# Mutating a nanobody against a bacterial GIY-YIG domain-containing protein

The target is a bacterial GIY-YIG domain-containing protein: MWYVYLLRCADATLYCGVTTDMERRLREHNAGSRGAKYTRARRPVELVCCVAQPDASSACRLEREVKQRPRAEKAAFLLARAERPPEEE

The starting nanobody, numbered sequentially along its chain: EVQLVESGGGLVQPGGSLTLSCAASGFTSSIKVTAWYRQAPGKKRELVAGILRSGETFYMDSVKGRFTISRDNAKNSVYLQMNSLRAEDTAVYYCAANTFLNSRARFYWGQGTLVTVSS

Modelled complex:
Amino acid sequence: MWYVYLLRCADATLYCGVTTDMERRLREHNAGSRGAKYTRARRPVELVCCVAQPDASSACRLEREVKQRPRAEKAAFLLARAERPPEEE
Amino acid sequence: EVQLVESGGGLVQPGGSLTLSCAASGFTSSIKVTAWYRQAPGKKRELVAGILRSGETFYMDSVKGRFTISRDNAKNSVYLQMNSLRAEDTAVYYCAANTFLNSRARFYWGQGTLVTVSS
């Protein structure tokens, strides 16, 4: 499962990324040398929201689209691509 | 892990008002975003409004100025105040929660509540 996610950084800026393991990636953004240069400089970061995508291509495409949106629109844009209402209970 | 129950749907005249409620239970501390979506017959589900854990809110252009989302943390509830309702607002409204808990990011959905705007 691929995830497109949005983080709020310590300076209130937003970071958008993709991963297959959200917990590992969030941990990497907050500690050690494996995070992105942007977020390492702006720790701590926190998860704003996270949306699943069916494959890497769709996740990367959505990530690029979110990055192009104005800051105020990023969360709404990402959440508009949420999965459907439950198909099961 | 998280259960959501919507209420407040019904029949209302154009120009009228209605308040939807979304009561959350379970591991509600895992919720990062609570949002309302709607789906009209024969249409795709669309995002309406949401509230982030930070308290920041957002609205789609079609409802800005008419709808207001709010949160009551003591009651684990989120509300959608809908004013100046129009026929095109007729839809099943779903509450949804984007969560992160135990290494997993998930979406939970309520069962939906029907809003009908008709003269």

Every structure and every statement about binding here comes from calculation rather than experiment.

## Leu52→Glu + Ala105→Gly

The binder's Leu52, in CDR2, rests against target Val48, while its Ala105, in CDR3, meets target Tyr3 and Cys50. What happens when the first becomes glutamate and the second glycine?

Prediction: The calculation favors the pair, and this mutant becomes the incumbent, the design on which further mutations are made. Glu52 keeps the Val48 contact and adds a salt bridge to target Arg8, while the Gly105 backbone hydrogen-bonds to Tyr3. Either the charge pairing or a closer backbone approach could explain the gain.

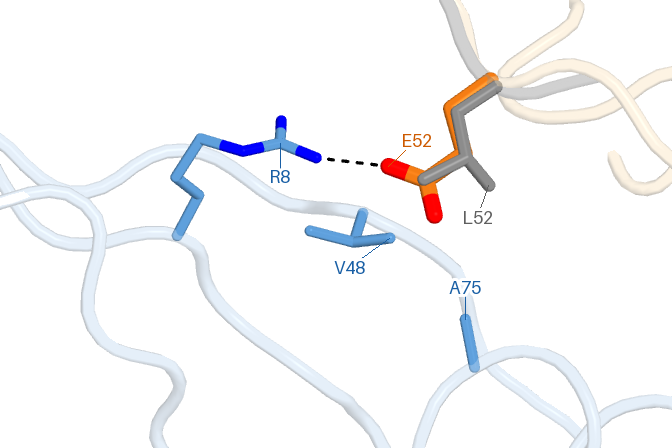
Leu52→Glu, with the old side chain in gray, the new one in orange, and target Arg8, Val48 and Ala75 in blue. Dashes in these pictures mark polar contacts in a single prediction; the discussion ignores those that don't recur across predictions.

## Glu52→Arg + Phe100→Tyr

Binder Glu52 now pairs with target Arg8, and Phe100 in CDR3 lies against target Met22, Glu23 and Leu47. How does the design fare with that charge reversed and a hydroxyl added to the ring?

Prediction: This mutant is strongly disfavored, so the incumbent stays. The calculation cannot place it reliably on the target, leaving no new contacts to interpret. Repulsion between Arg52 and Arg8 is plausible, but the tyrosine may also contribute.

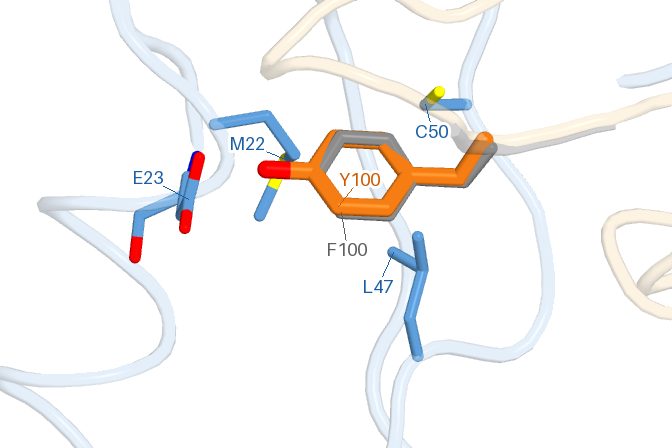
Phe100→Tyr, shown with target Met22, Glu23, Leu47 and Cys50.

## Asn98→Pro

Asn98 in CDR3 hydrogen-bonds to the backbone of target Cys50, in a strand, and touches target Leu79. What does proline do here?

Prediction: It is expected to hurt badly and is dropped. Pro98 still touches Leu79, but the Cys50 bond disappears, the binder shifts, and its Gly105 loses the bond to target Tyr3. Proline cannot donate a hydrogen bond and restricts the backbone, both of which probably unsettle the loop.

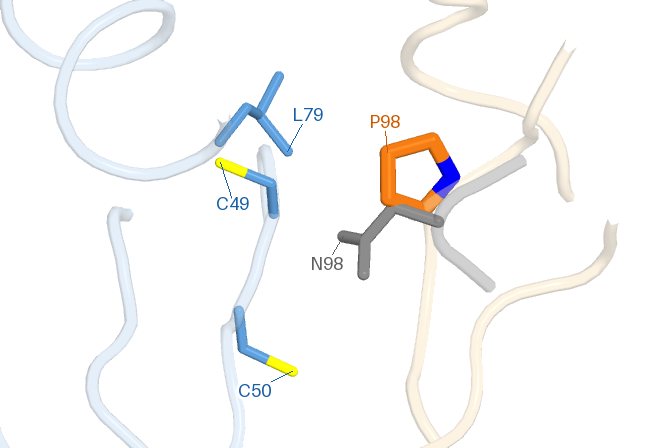
Asn98→Pro beside target Cys49, Cys50 and Leu79.

## Phe107→Ile

The ring of Phe107 in CDR3 sits against target Val51, Leu79 and Ala82. How does isoleucine, another hydrophobic residue, compare?

Prediction: The calculation disfavors it, and Phe107 stays. Ile107 only grazes Ala82, which suggests that the shorter, branched side chain cannot span this nonpolar patch between strand and helix.

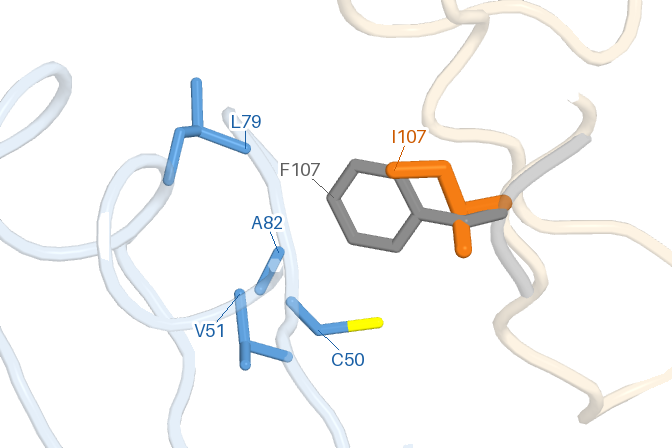
Phe107→Ile with target Val51, Leu79 and Ala82.

## Lys32→Leu

Lys32 in CDR1 leans on target Leu47. What follows from exchanging its long, charged side chain for leucine?

Prediction: The mutation is expected to help and joins the incumbent. Leu32 lies along target Leu47, Val48 and Cys49, and binder Asn98 also gains contact with Cys49. A branched hydrocarbon probably covers this nonpolar stretch of strand better than lysine, whose charged tip prefers water.

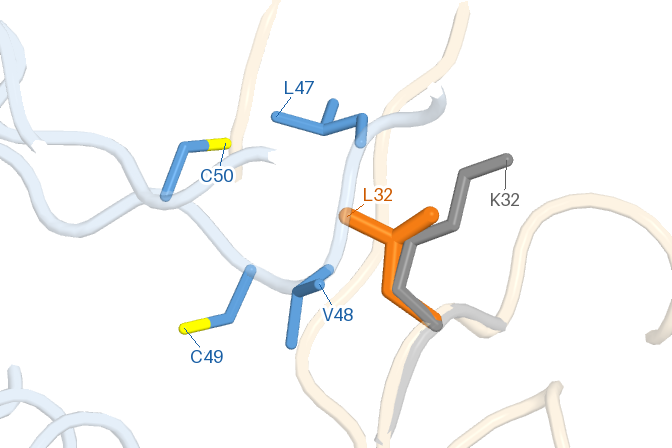
Lys32→Leu alongside target Leu47, Val48 and Cys49.

## Ser103→Asn

Ser103 in CDR3 hydrogen-bonds to target Glu23. Does the longer amide of asparagine make a difference?

Prediction: Asparagine is favored and is carried forward. Asn103 hydrogen-bonds to target Asp21 and to the backbone of Met22 and Glu23. It also rests against Glu23 and bonds to it through its own backbone. The amide, both a donor and an acceptor, seems well matched to the polar groups exposed where a target loop enters a helix.

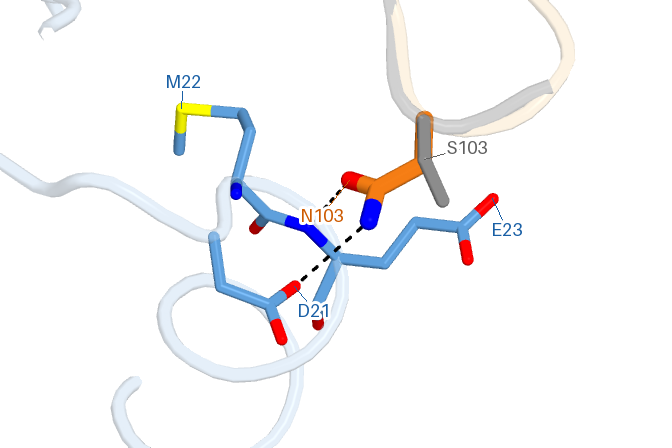
Ser103→Asn with target Asp21, Met22 and Glu23.

## Phe107→Arg

Binder Phe107 covers target Val51, Leu79 and Ala82, with the acidic Glu83 nearby. What if arginine takes its place?

Prediction: The exchange is expected to hurt, and the incumbent is unchanged. Arg107 keeps Ala82 and forms a salt bridge with Glu83, but leaves Val51 and Leu79, while binder Asn98 loses its bond to target Cys50. The new charge pair apparently does not repay those losses.

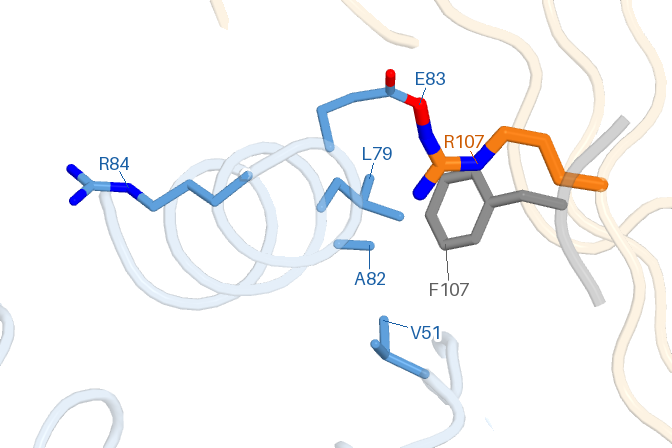
Phe107→Arg among target Val51, Leu79, Ala82 and Glu83.

## Arg104→Val

Arg104 in CDR3 makes only glancing contact with target Tyr3. How does a small, uncharged valine fare?

Prediction: The calculation is essentially indifferent, so Arg104 is retained. Val104 brushes Tyr3 just as lightly, suggesting that neither side chain contributes much to the interface.

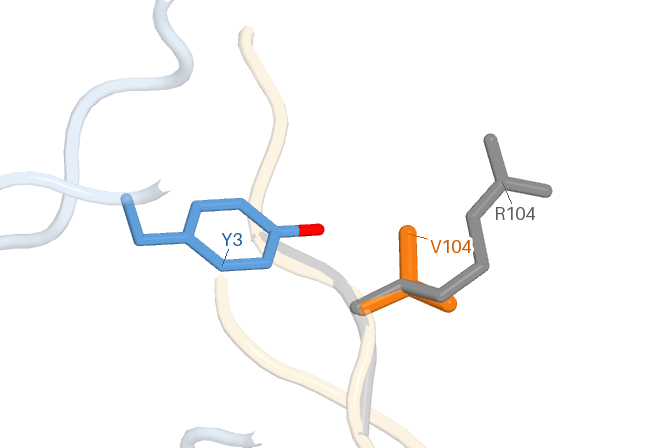
Arg104→Val near target Tyr3.

## Phe100→Leu

Binder Phe100 contacts target Met22, Glu23 and Leu47. What comes of replacing its aromatic ring with leucine?

Prediction: The mutation is roughly neutral and is not adopted. Leu100 keeps Met22 and Leu47 but gives up Glu23, and binder Leu32 loses touch with target Val48. Covering the nonpolar residues may be the main job here, and either side chain can do it.

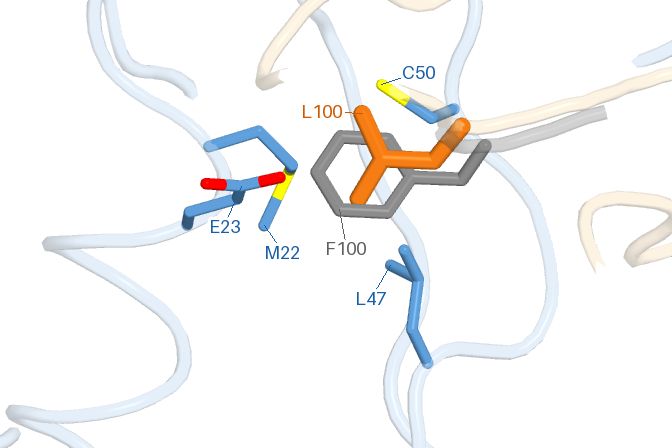
Phe100→Leu beside target Met22, Glu23 and Leu47.

## Phe58→Lys

Phe58 in CDR2 lies on a helical surface formed by target Ala75, Ala76 and Leu79. What is the effect of lysine here?

Prediction: Lysine is disfavored by the calculation, and Phe58 remains. The ring's contacts vanish, and Lys58 brings its positive charge close to target Arg71. Lost packing and repulsion probably both count against it.

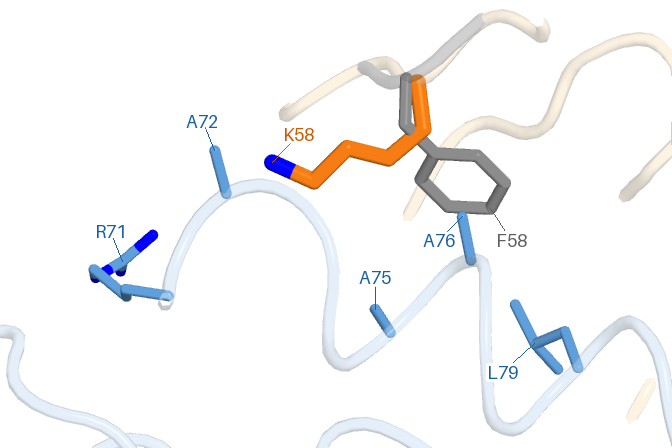
Phe58→Lys with target Arg71, Ala75, Ala76 and Leu79.

## Asn98→Val + Gly105→Leu

Binder Asn98 bonds to the target's Cys50 backbone and touches Cys49 and Leu79, while binder Gly105 bonds through its backbone to target Tyr3. What happens when both take hydrophobic side chains?

Prediction: Together they are expected to hurt severely, and neither is kept. Leu105 contacts target Tyr3, Cys50, Val51 and Ala52, but Val98 scarcely reaches Cys50 and Leu79. The hydrogen bonds at both positions are gone, and binder Leu32, Phe100 and Phe107 each give up some of their earlier packing. Added bulk seems a poor substitute for those bonds, though the mutations' separate effects are unknown.

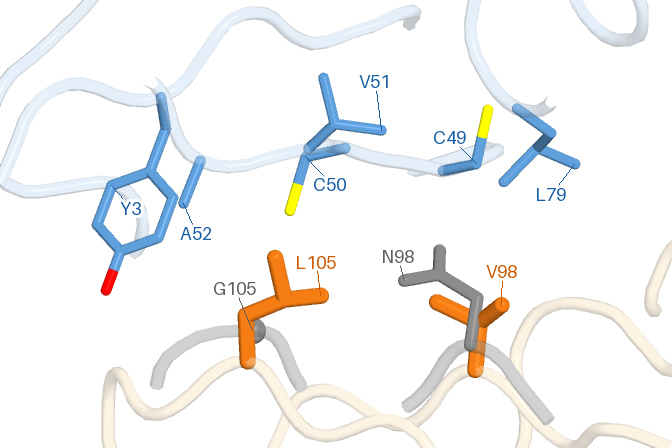
Asn98→Val + Gly105→Leu with target Tyr3, Cys50, Val51, Ala52 and Leu79.

## Val33→Ile

Val33 in CDR1 touches target Leu79. Does lengthening it to isoleucine matter?

Prediction: Little change is expected, and the incumbent keeps valine. Ile33 reaches target Val48 and Cys49 as well as Leu79, but binder Phe58 and Asn98 lose their contact with Leu79. The gains and losses may simply cancel.

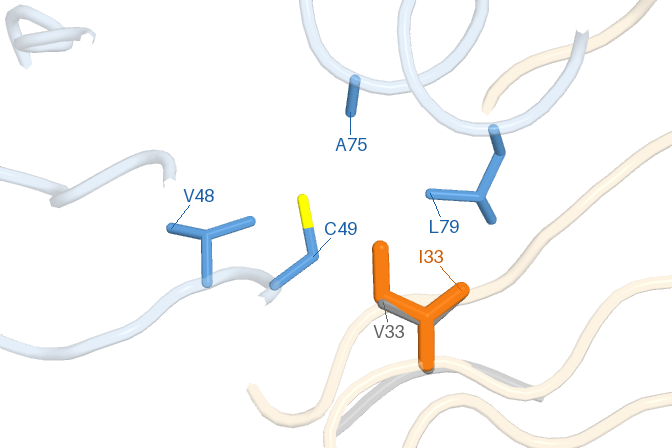
Val33→Ile beside target Val48, Cys49 and Leu79.

## Leu32→Tyr

Binder Leu32 runs along target Leu47, Val48 and Cys49. How does a larger, aromatic tyrosine compare?

Prediction: The calculation strongly disfavors it, so leucine stays. Tyr32 contacts only target Leu47, and binder Asn103 loses hydrogen bonds to target Met22 and Glu23. The ring probably fits the strand poorly, with effects that spread to CDR3.

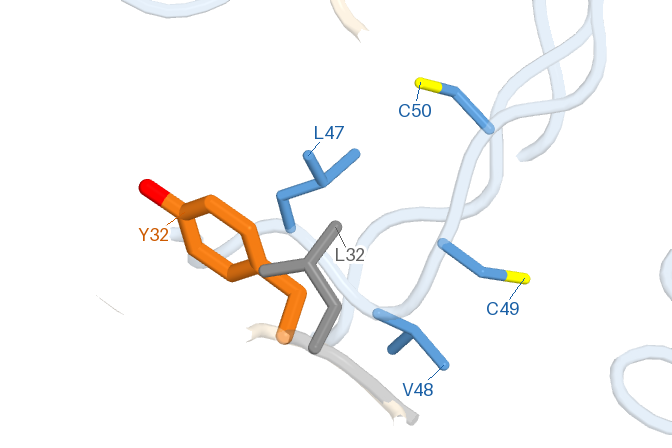
Leu32→Tyr with target Leu47, Val48 and Cys49.

## Gly105→Asn

Binder Gly105 meets target Tyr3 through a backbone hydrogen bond. What does adding a polar side chain do?

Prediction: Asparagine is expected to hurt here and is set aside. Asn105 touches target Tyr3 and Cys50 and bonds to the backbone of Cys50 and Ala52. However, the Tyr3 bond is lost, and binder Arg45 ends up near the like charge of target Arg84. These costs may outweigh the new bonds, though the contacts alone do not settle it.

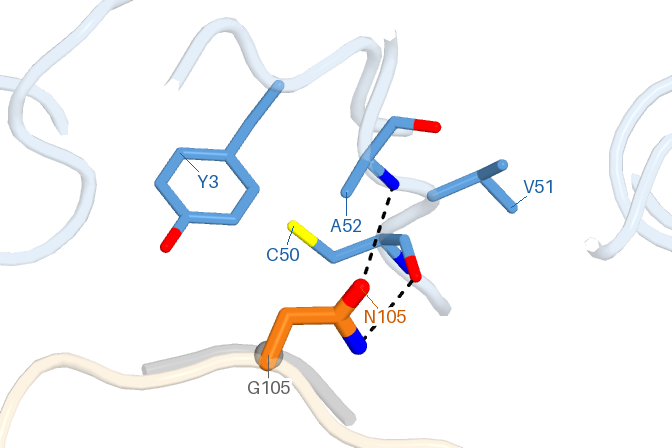
Gly105→Asn among target Tyr3, Cys50, Val51 and Ala52.

## Leu32→Val + Phe107→Trp

Binder Leu32 covers target Leu47, Val48 and Cys49, and binder Phe107 covers target Val51, Leu79 and Ala82. What results from shrinking the first and enlarging the second?

Prediction: The combination is heavily disfavored, and the incumbent stands. Val32 reaches only Leu47, while Trp107 trades Val51 for a hydrogen bond to the target's Cys50 backbone. Binder Glu56 also loses its salt bridges to target Arg8 and Arg71. Either change in size could be disturbing the fit.

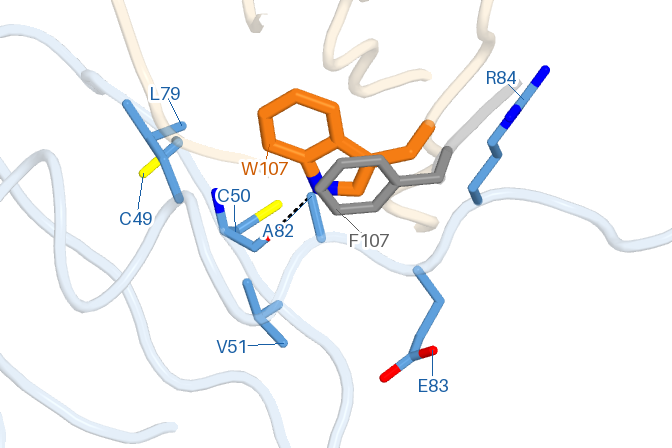
Phe107→Trp with target Cys50, Val51, Leu79 and Ala82.

## Leu32→Glu

Binder Leu32 shares the strand at target Leu47, Val48 and Cys49 with binder Glu52, which touches Val48. How does glutamate fare at position 32?

Prediction: It is expected to hurt greatly and is not kept. Glu32 only skims Leu47 and Val48, and binder Asn98 loses contact with target Leu79. Unlike Glu52, this carboxylate finds no salt bridge, so it likely sacrifices nonpolar packing for little in return.

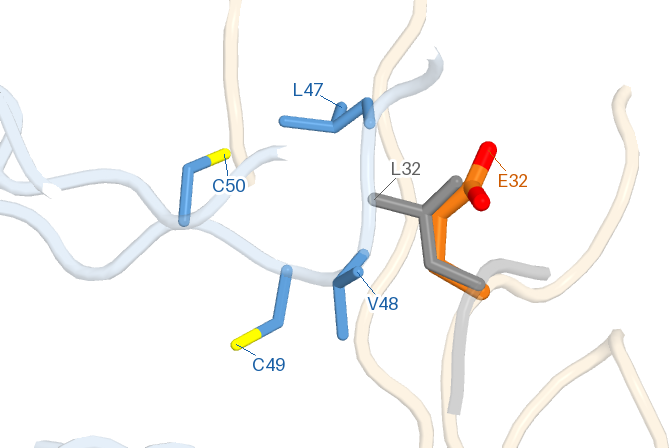
Leu32→Glu alongside target Leu47, Val48 and Cys49.

## Lys32→Leu + Leu52→Glu + Ser103→Asn + Ala105→Gly

The best design in the series carries these mutations, and the calculation favors it over the start by a wide margin, with a confidently predicted interface.

Its sequence: EVQLVESGGGLVQPGGSLTLSCAASGFTSSILVTAWYRQAPGKKRELVAGIERSGETFYMDSVKGRFTISRDNAKNSVYLQMNSLRAEDTAVYYCAANTFLNNRGRFYWGQGTLVTVSS

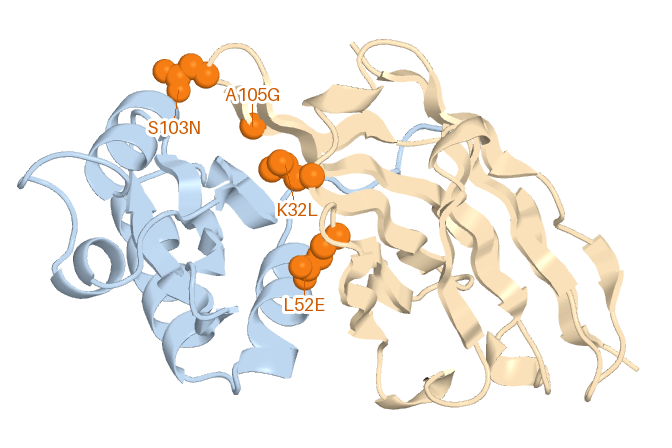
The whole final complex, with the target in pale blue, the binder in pale orange, and side chains that differ from the start as orange spheres.

## What this target wants from a binder

The predictions favor well-fitted hydrophobic side chains over the target's strand from Leu47 to Val51 and its helix around Leu79. On the binder, that means leucine at 32 and phenylalanine at 58 and 107. There is more latitude at 100 (phenylalanine or leucine), at 33 (valine or isoleucine) and at the peripheral 104 (arginine or valine).

Around that core, the favored design matches polar groups to specific partners. Binder Asn98 bonds to the target's Cys50 backbone, and Asn103 engages the target from Asp21 to Glu23. Binder Glu52 and Glu56 pair with target Arg8, and Gly105 offers its backbone to target Tyr3, although the benefit of Glu52 and Gly105 is seen only jointly. Framework Tyr37 and Arg45, never varied here, bond to the backbone of target Leu79 and Ala82, respectively.

The predictions argue against charge or a bulky ring at binder position 32, lysine at 58, proline at 98, asparagine at 105, and isoleucine or arginine at 107. A new salt bridge or hydrogen bond is not expected to help automatically, so weigh it against the packing and backbone bonds it displaces.